Biochemist: Large ribosomal subunit protein uL18, from bacteria, offers a site where aromatic and aliphatic side chains lie among hydroxyls, amides and positive charges. How does a binder cover the greasy parts without stranding polar groups away from water?

The target sequence is: MIKSVSRNKIRTKRRLRLRKKVLGNAESPRLSIFKSLKYIYIQAIDDAVGNTIVSLTTAAKSFQSENSGLKSFANKDAAKALGTQFAAVLKEKKITRARFDRSGYKYHGTVKELADAIREGGIEV

The starting design, an 88-residue minibinder, is: HEEEEEEELAEIILRILAEIERIARYFSENNDDDGFEIQLRTAKDIARNLAENGEYELAIIMLRDFLEELMRALEEEEEEEEEEEHHQ

Predicted starting complex, target first:
């Protein structure tokens, strides 16, 4: 099979259809998520100035001390705890709306649980 | 002293990022899968914020975990190539 021709064509179509950026601002920041096998990381980003408003992770010692009963820091229970704490921090900063950026992740399982916990904390996502 | 330690940790972060970028680009160019490049954008943003807040070790932990994921994906591709060679 001629890989170079077929691959080049498919890549061009994919870039044109899939590259819709989610952008945030100070009033409705972009929620950016990275998940590994061990930990979950989430940030609220103001793309207008390139500033991170909130940054939390289950890898932090403070999170793990406050959540010592968790069997994993990358499962749905950890996502719920992280999302609840994240929403509380956002509300302390008077932020009640956010734009969820799920680039690179399927919206189910742990990522969905995290988003649901943020919504339950009063953040319009 | 503190500035020297921070420079060493920042250099480690940059080295890991370079390796991640190389592998993520490999998958984008050879498998027409830019999923890892999209994740890398996010990982860069988070690592930068962690470093700016003095949390260099957390940034390194995150990036090493990401690199491990990429290395597993490469290893999985090598196993597929070996299987194809045995069927020829």
């Amino acid at each position: 099979m001629i890989k170079s021709v077929s691959r080049n064509k498919i890549r061009t179509k994919r870039r044109l259809r899939l590259r819709k950026k989610v952008l945030g601002n100070a009033e409705s920041p972009r929620l950016s998520i990275f998940k590994s096998l061990k930990y979950i990381y989430i940030q609220a980003i103001d793309d207008a100035v390139g500033n991170t408003i909130v940054s939390l992770t289950t890898a932090a010692k403070s999170f793990q001390s406050e959540n010592s009963g968790l069997k994993s820091f990358a499962n749905k229970d950890a996502a719920k705890a992280l999302g609840t704490q994240f929403a509380a921090v956002l509300k302390e900063k008077k932020i009640t709306r956010a734009r969820f950026d799920r680039s690179g992740y399927k919206y189910h399982g742990t990522v969905k649980e995290l988003a649901d916990a943020i919504r339950e904390g009063g953040i319009e996502v | 002293h503190e500035e020297e330690e921070e420079e060493e940790l920042a250099e480690i972060i940059l080295r890991i990022l370079a390796e991640i970028e190389r592998i993520a680009r490999y998958f984008s160019e050879n498998n027409d899968d830019d999923g890892f490049e999209i994740q890398l954008r996010t990982a860069k943003d988070i690592a930068r914020n962690l470093a700016e807040n003095g949390e260099y070790e957390l940034a390194i932990i995150m990036l090493r975990d990401f690199l491990e994921e990429l290395m597993r994906a490469l290893e999985e591709e090598e196993e597929e190539e070996e299987e194809e060679e045995h069927h020829q």

Structural biologist: It presents its second and third helices to the target's strands and neighboring loops. All the structures and effects we discuss are computed, plausible but untested by experiment. Each trial is compared with the incumbent, the best design so far, and every substitution is in the binder.

Biochemist: What does Glu29Arg do, in the first helix?

Structural biologist: Glu29 has no lasting contact with the target, and predicted affinity is essentially unchanged. The binder shifts, but arginine finds no partner either, which probably explains why reversing the charge matters little.

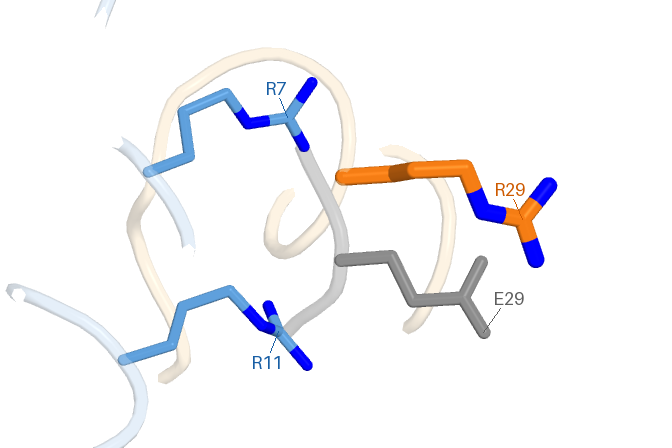
Glu29Arg near target Arg7 and Arg11, with the old side chain gray, the new one orange and target residues blue. The close-ups each come from a single predicted structure, whose polar contacts are dashed; only those that persist from model to model count as bonds in the text.

Biochemist: And Asp45Asn/Arg72Trp?

Structural biologist: Asp45, in the second helix, forms a salt bridge with target Arg30, while Arg72, in the third, grazes target Leu37. The pair is predicted to diminish binding. Asn45 only brushes target Gln43, and Trp72 has no stable partner. Neither seems to offer much in return, but their effects cannot be separated.

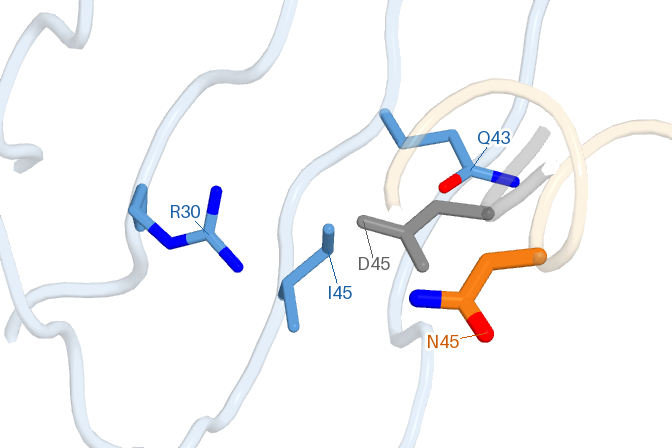
Asp45Asn with target Arg30, Gln43 and Ile45.

Biochemist: How about Asn30Gln/Asn49Asp?

Structural biologist: Asn30, in the first helix, does not engage the target. Asn49, in the second, hydrogen-bonds to target Gln43 and Ser55 and rests against Thr52. Predicted affinity falls. Gln30 stays unengaged, and Asp49 keeps only the Thr52 contact. Losing the amide's hydrogen bonds is a plausible cause, though neither substitution is isolated.

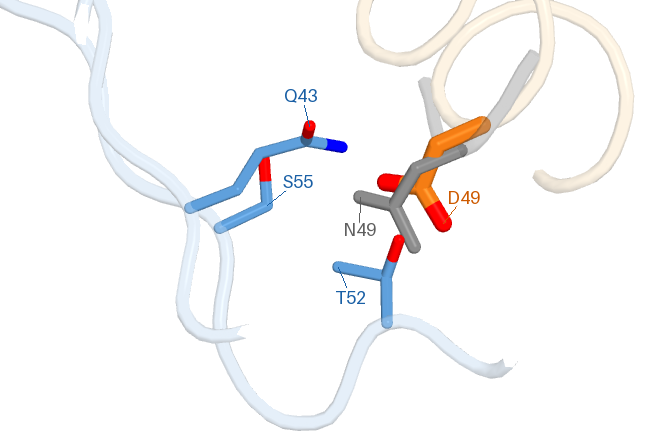
Asn49Asp with target Gln43, Thr52 and Ser55.

Biochemist: What happens with Ala43Met?

Structural biologist: Ala43, in the second helix, sits against target Phe34. The substitution is computed to be unfavorable. Methionine meets the same ring, but the binder moves, suggesting that the space suits a methyl group better than a long chain.

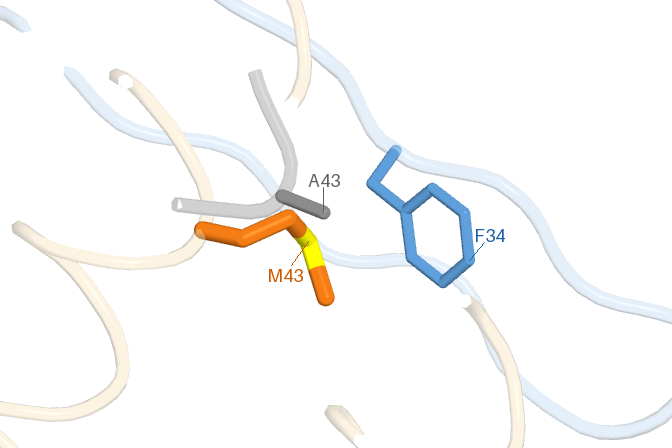
Ala43Met with target Phe34.

Biochemist: Take Ile38Trp/Asp45Met, both in the second helix.

Structural biologist: Ile38 lies against the target's loop at Ser103 and Gly104, and Asp45 pairs with target Arg30. Together the substitutions are expected to hurt. Trp38 retains only Ser103, while Met45 trades the salt bridge for contact with target Ile45. Either larger side chain could be a poor fit.

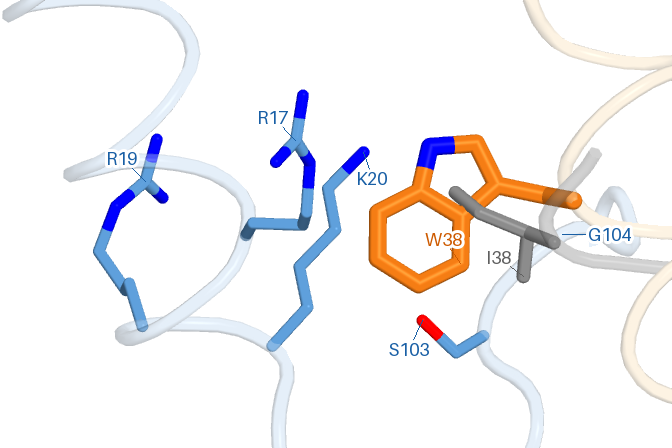
Ile38Trp with target Arg17, Arg19, Lys20, Ser103 and Gly104.

Biochemist: What about Asn49Phe?

Structural biologist: This replaces the amide that hydrogen-bonds to target Gln43 and Ser55, and it is predicted to diminish binding. The ring touches target Thr52 and Ser55 but cannot make those bonds. Although repositioning lets binder Thr42 hydrogen-bond to target Ser32, this polar patch appears to prefer an amide, consistent with the aspartate result.

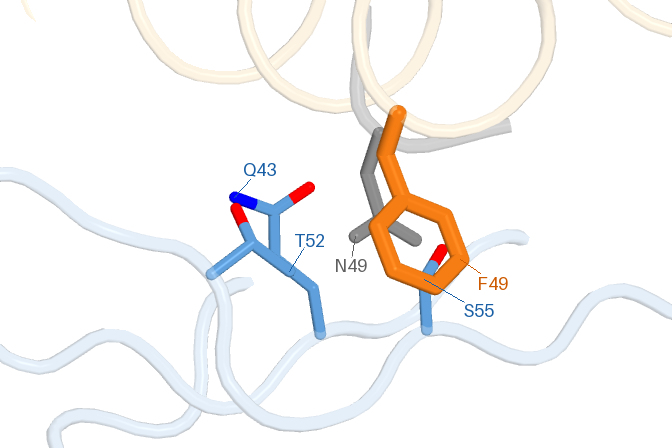
Asn49Phe with target Gln43, Thr52 and Ser55.

Biochemist: In the third helix, what does Leu58Tyr/Met62Gln do?

Structural biologist: Leu58 nestles against target Ala59 and Ala60, and Met62 against target Phe34 and Tyr41. Predicted affinity falls sharply. The variant cannot be placed reliably, so its contacts are unknown. Adding bulk and polarity at largely nonpolar contacts may be responsible, but I cannot divide the blame.

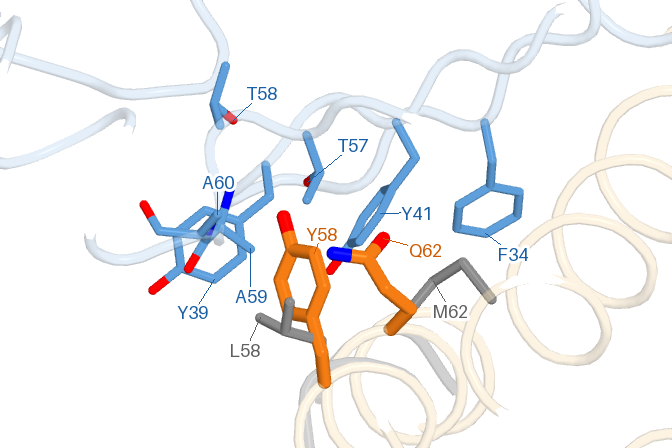
Leu58Tyr/Met62Gln laid onto the earlier design's pose, with target Phe34, Tyr39, Tyr41 and Thr57 through Ala60.

Biochemist: And Glu29Asp?

Structural biologist: Glu29 has no regular partner on the target, and shortening it is computed to be neutral. Aspartate has none either, despite some movement of the binder. As with arginine, the position seems to lie outside the working interface.

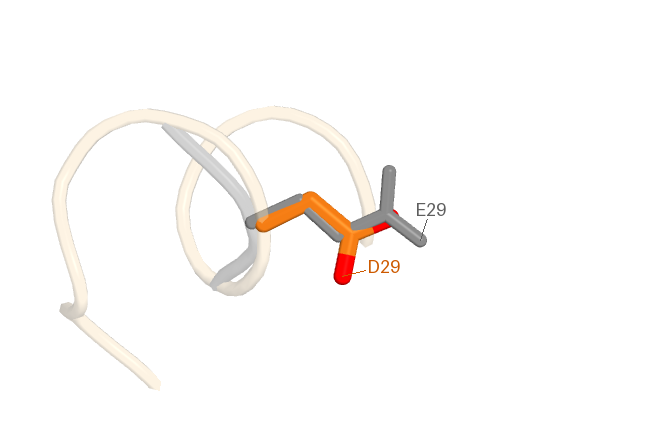
Glu29Asp, with the old binder laid onto the new pose and no target residue close enough to draw.

Biochemist: How does Ser28Ala/Ile46Phe fare?

Structural biologist: Ser28, in the first helix, skims target Arg15. Ile46, in the second, contacts target Tyr41 and Gln43, with a backbone hydrogen bond to the latter. Predicted affinity stays about level. Ala28 is unengaged, while Phe46 reaches target Phe34, Tyr41, Ile42 and Gln43 without that bond. The ring seems to be accommodated, but the pair is not kept.

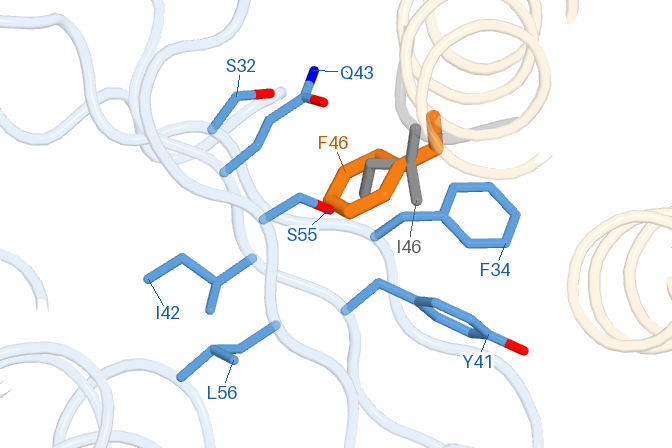
Ile46Phe with target Ser32, Phe34, Tyr41, Ile42, Gln43, Ser55 and Leu56.

Biochemist: What of Arg41Tyr/Leu50Val, in the second helix?

Structural biologist: Arg41 has no persistent target contact, and Leu50 just reaches target Ser55. The combination is computed to be unfavorable. Tyr41 of the binder grazes target Arg30, and Val50 still skims Ser55. The binder resettles, gaining some contacts around its third helix but pulling Met62 off target Phe34. That loss may matter, though its cause is unclear.

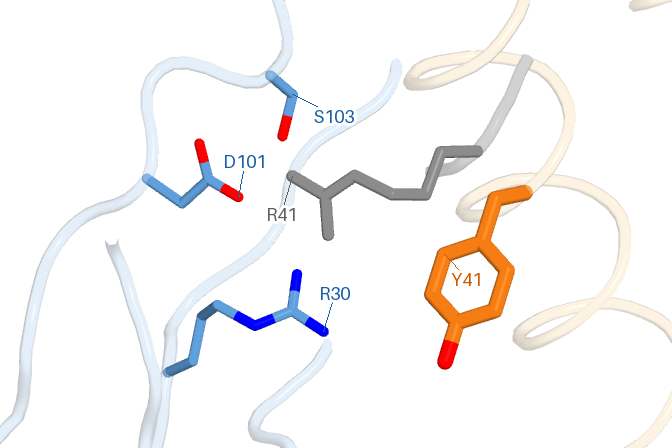
Arg41Tyr with target Arg30, Asp101 and Ser103.

Biochemist: And Asp45Ser?

Structural biologist: Asp45 holds the salt bridge to target Arg30. Replacing it is predicted to boost binding greatly, and this variant becomes the incumbent. Ser45 hydrogen-bonds to target Gln43, and the binder adjusts so that its Thr42 bonds to target Ser32. Asparagine and methionine also removed the charge, albeit alongside other substitutions, so I suspect that serine's small size and hydroxyl are what suit this spot.

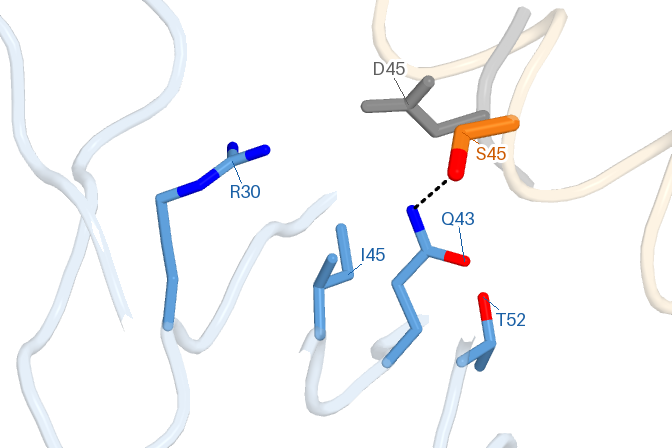
Asp45Ser with target Arg30, Gln43, Ile45 and Thr52.

Biochemist: With Ser45 in place, what does Asp65Glu do?

Structural biologist: Asp65, in the third helix, hydrogen-bonds to target Ser36 and forms a salt bridge with target Lys38. Predicted affinity falls steeply. Glutamate keeps the Ser36 bond and touches Lys38, but the salt bridge disappears. The extra methylene probably misplaces the carboxylate.

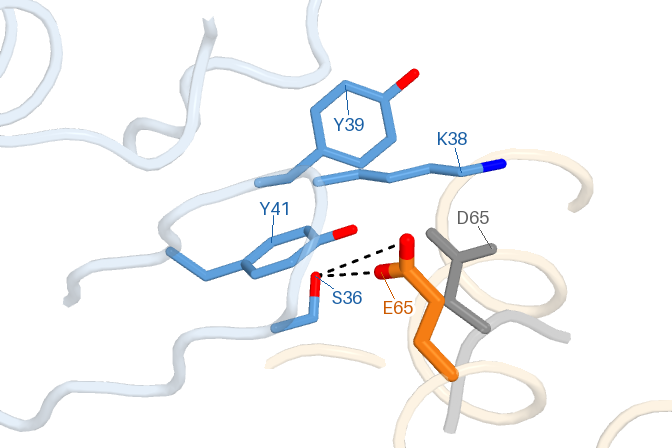
Asp65Glu with target Ser36, Lys38, Tyr39 and Tyr41.

Biochemist: How about Gln39Asp, in the second helix?

Structural biologist: In the incumbent, Gln39 lightly touches target Phe34, Ser103 and Tyr105. The substitution is expected to hurt badly. Aspartate only brushes Ser103, and binder Thr42 and Ala43 lose their packing against target Ser32 and Phe34, respectively. A short, charged group may suit these aromatic surroundings poorly, even though binder Glu68 gains a salt bridge to target Lys38.

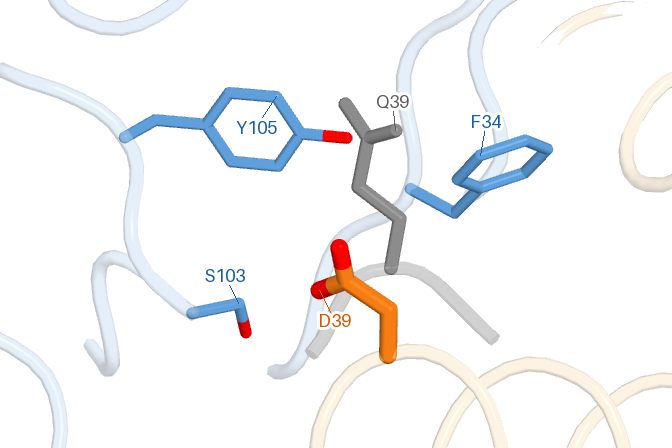
Gln39Asp with target Phe34, Ser103 and Tyr105.

Biochemist: And Ala24Val/Gln39His?

Structural biologist: Ala24, in the first helix, makes no sustained target contact, and Gln39 has the light contacts just described. The pair leaves predicted affinity much the same, so the incumbent stays. Val24 remains unengaged. His39 lies against target Phe34 and Tyr105 and hydrogen-bonds to the backbone of Ser103, so it plausibly stands in for glutamine's reach and polarity.

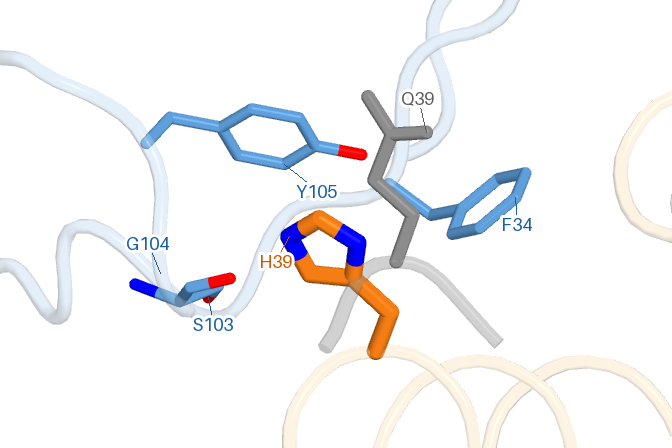
Gln39His with target Phe34, Ser103, Gly104 and Tyr105.

Biochemist: What does Leu58Tyr do alone?

Structural biologist: Leu58 sits against target Ala59 and Ala60, and replacing it is computed to be strongly unfavorable. Tyrosine keeps both contacts and adds a hydrogen bond to the backbone of target Lys61. However, the binder moves, and its Thr42 loses target Ser32 while other hydrogen bonds form. The ring may be too bulky here, which would also fit the result with Met62Gln.

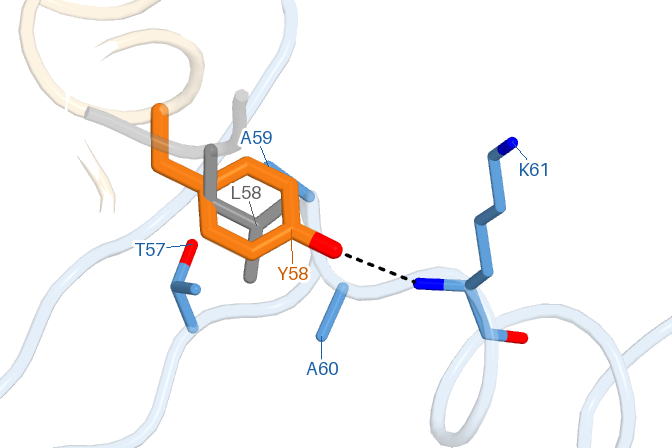
Leu58Tyr with target Thr57, Ala59, Ala60 and Lys61.

Biochemist: What about Gln39Leu?

Structural biologist: Again we replace the glutamine that skims target Phe34, Ser103 and Tyr105. This is predicted to diminish binding severely. Leucine contacts only Tyr105. As with aspartate, binder Thr42 and Ala43 lose their packing, and Asn49 also loses its bond to target Ser55. Taken with histidine, this suggests a need for both reach and a hydrogen-bond donor.

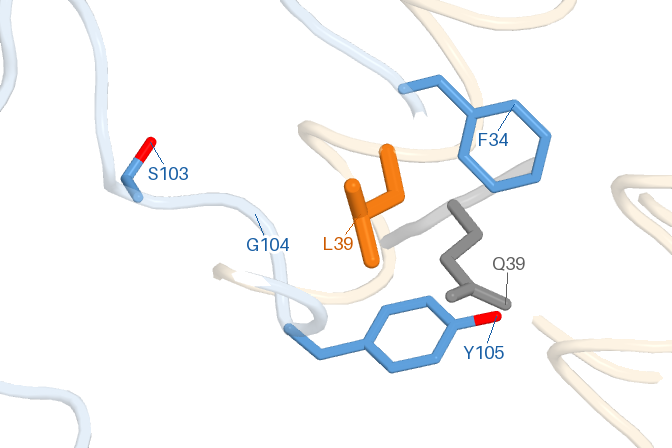
Gln39Leu with target Phe34, Ser103, Gly104 and Tyr105.

Biochemist: And Ile46Phe/Leu50Tyr?

Structural biologist: Ile46 contacts target Tyr41 and Gln43, while Leu50 now has no consistent partner. Predicted affinity rises, making this the incumbent. Phe46 spreads across target Ser32 through Phe34 and Tyr41 through Gln43, and Tyr50 meets target Tyr41. Binder Thr42 moves onto target Phe34, and both it and Ser45 lose their hydrogen bonds. Broader aromatic packing likely compensates. Phe46 brought no gain alongside Ser28Ala before Ser45 was present, so neither ring can take sole credit.

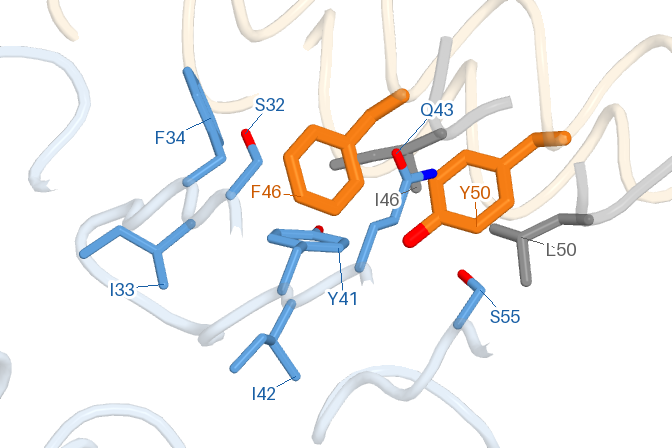
Ile46Phe/Leu50Tyr with target Ser32, Ile33, Phe34, Tyr41, Ile42, Gln43 and Ser55.

Biochemist: Which design is best overall?

Structural biologist: The one carrying Asp45Ser/Ile46Phe/Leu50Tyr. Its interface is modelled with confidence, and its predicted affinity is far above that of the start.

Its sequence is: HEEEEEEELAEIILRILAEIERIARYFSENNDDDGFEIQLRTAKSFARNYAENGEYELAIIMLRDFLEELMRALEEEEEEEEEEEHHQ

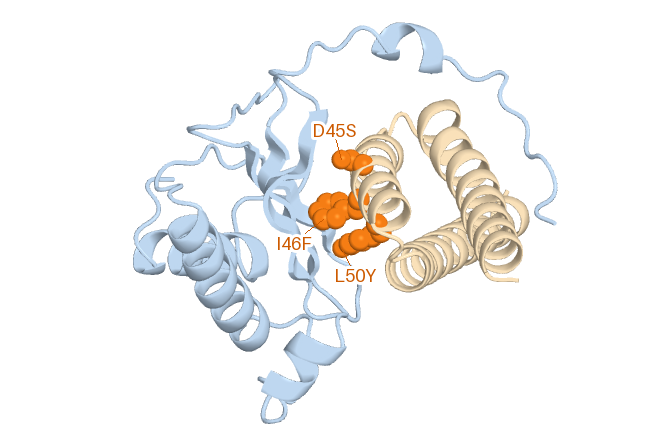
The whole final complex, with the target pale blue, the binder pale orange and side chains that differ from the start as orange spheres.

Biochemist: So what does this target want from a binder?

Structural biologist: The predictions favor close, largely nonpolar coverage of target Phe34 and Tyr41. Binder Thr42, Ala43, Phe46, Tyr50, Met62 and Phe66 provide it, with a small residue preferred at 43 and aromatic rings favored together at 46 and 50. Beside them, Leu58 meets target Thr57 and Ala59, and Ile61 meets target Tyr39.

Around that core, they favor polar side chains of the proper length. Binder position 39 suits glutamine, which finally hydrogen-bonds to target Tyr105, or perhaps histidine. Position 45 suits serine, even though its bond to target Gln43 does not persist. Position 49 suits asparagine, which ends up bonded to target Thr52, and position 65 suits aspartate, for target Ser36 and Lys38. Binder Asp34 also pairs with target Arg19, though no trial probes it.

On the binder, the predictions argue against aspartate or leucine at 39, methionine at 43, phenylalanine and possibly aspartate at 49, tyrosine at 58 and glutamate at 65. They favor side chains that fit without displacing the neighboring contacts, since an added hydrogen bond or salt bridge can accompany a poorer design.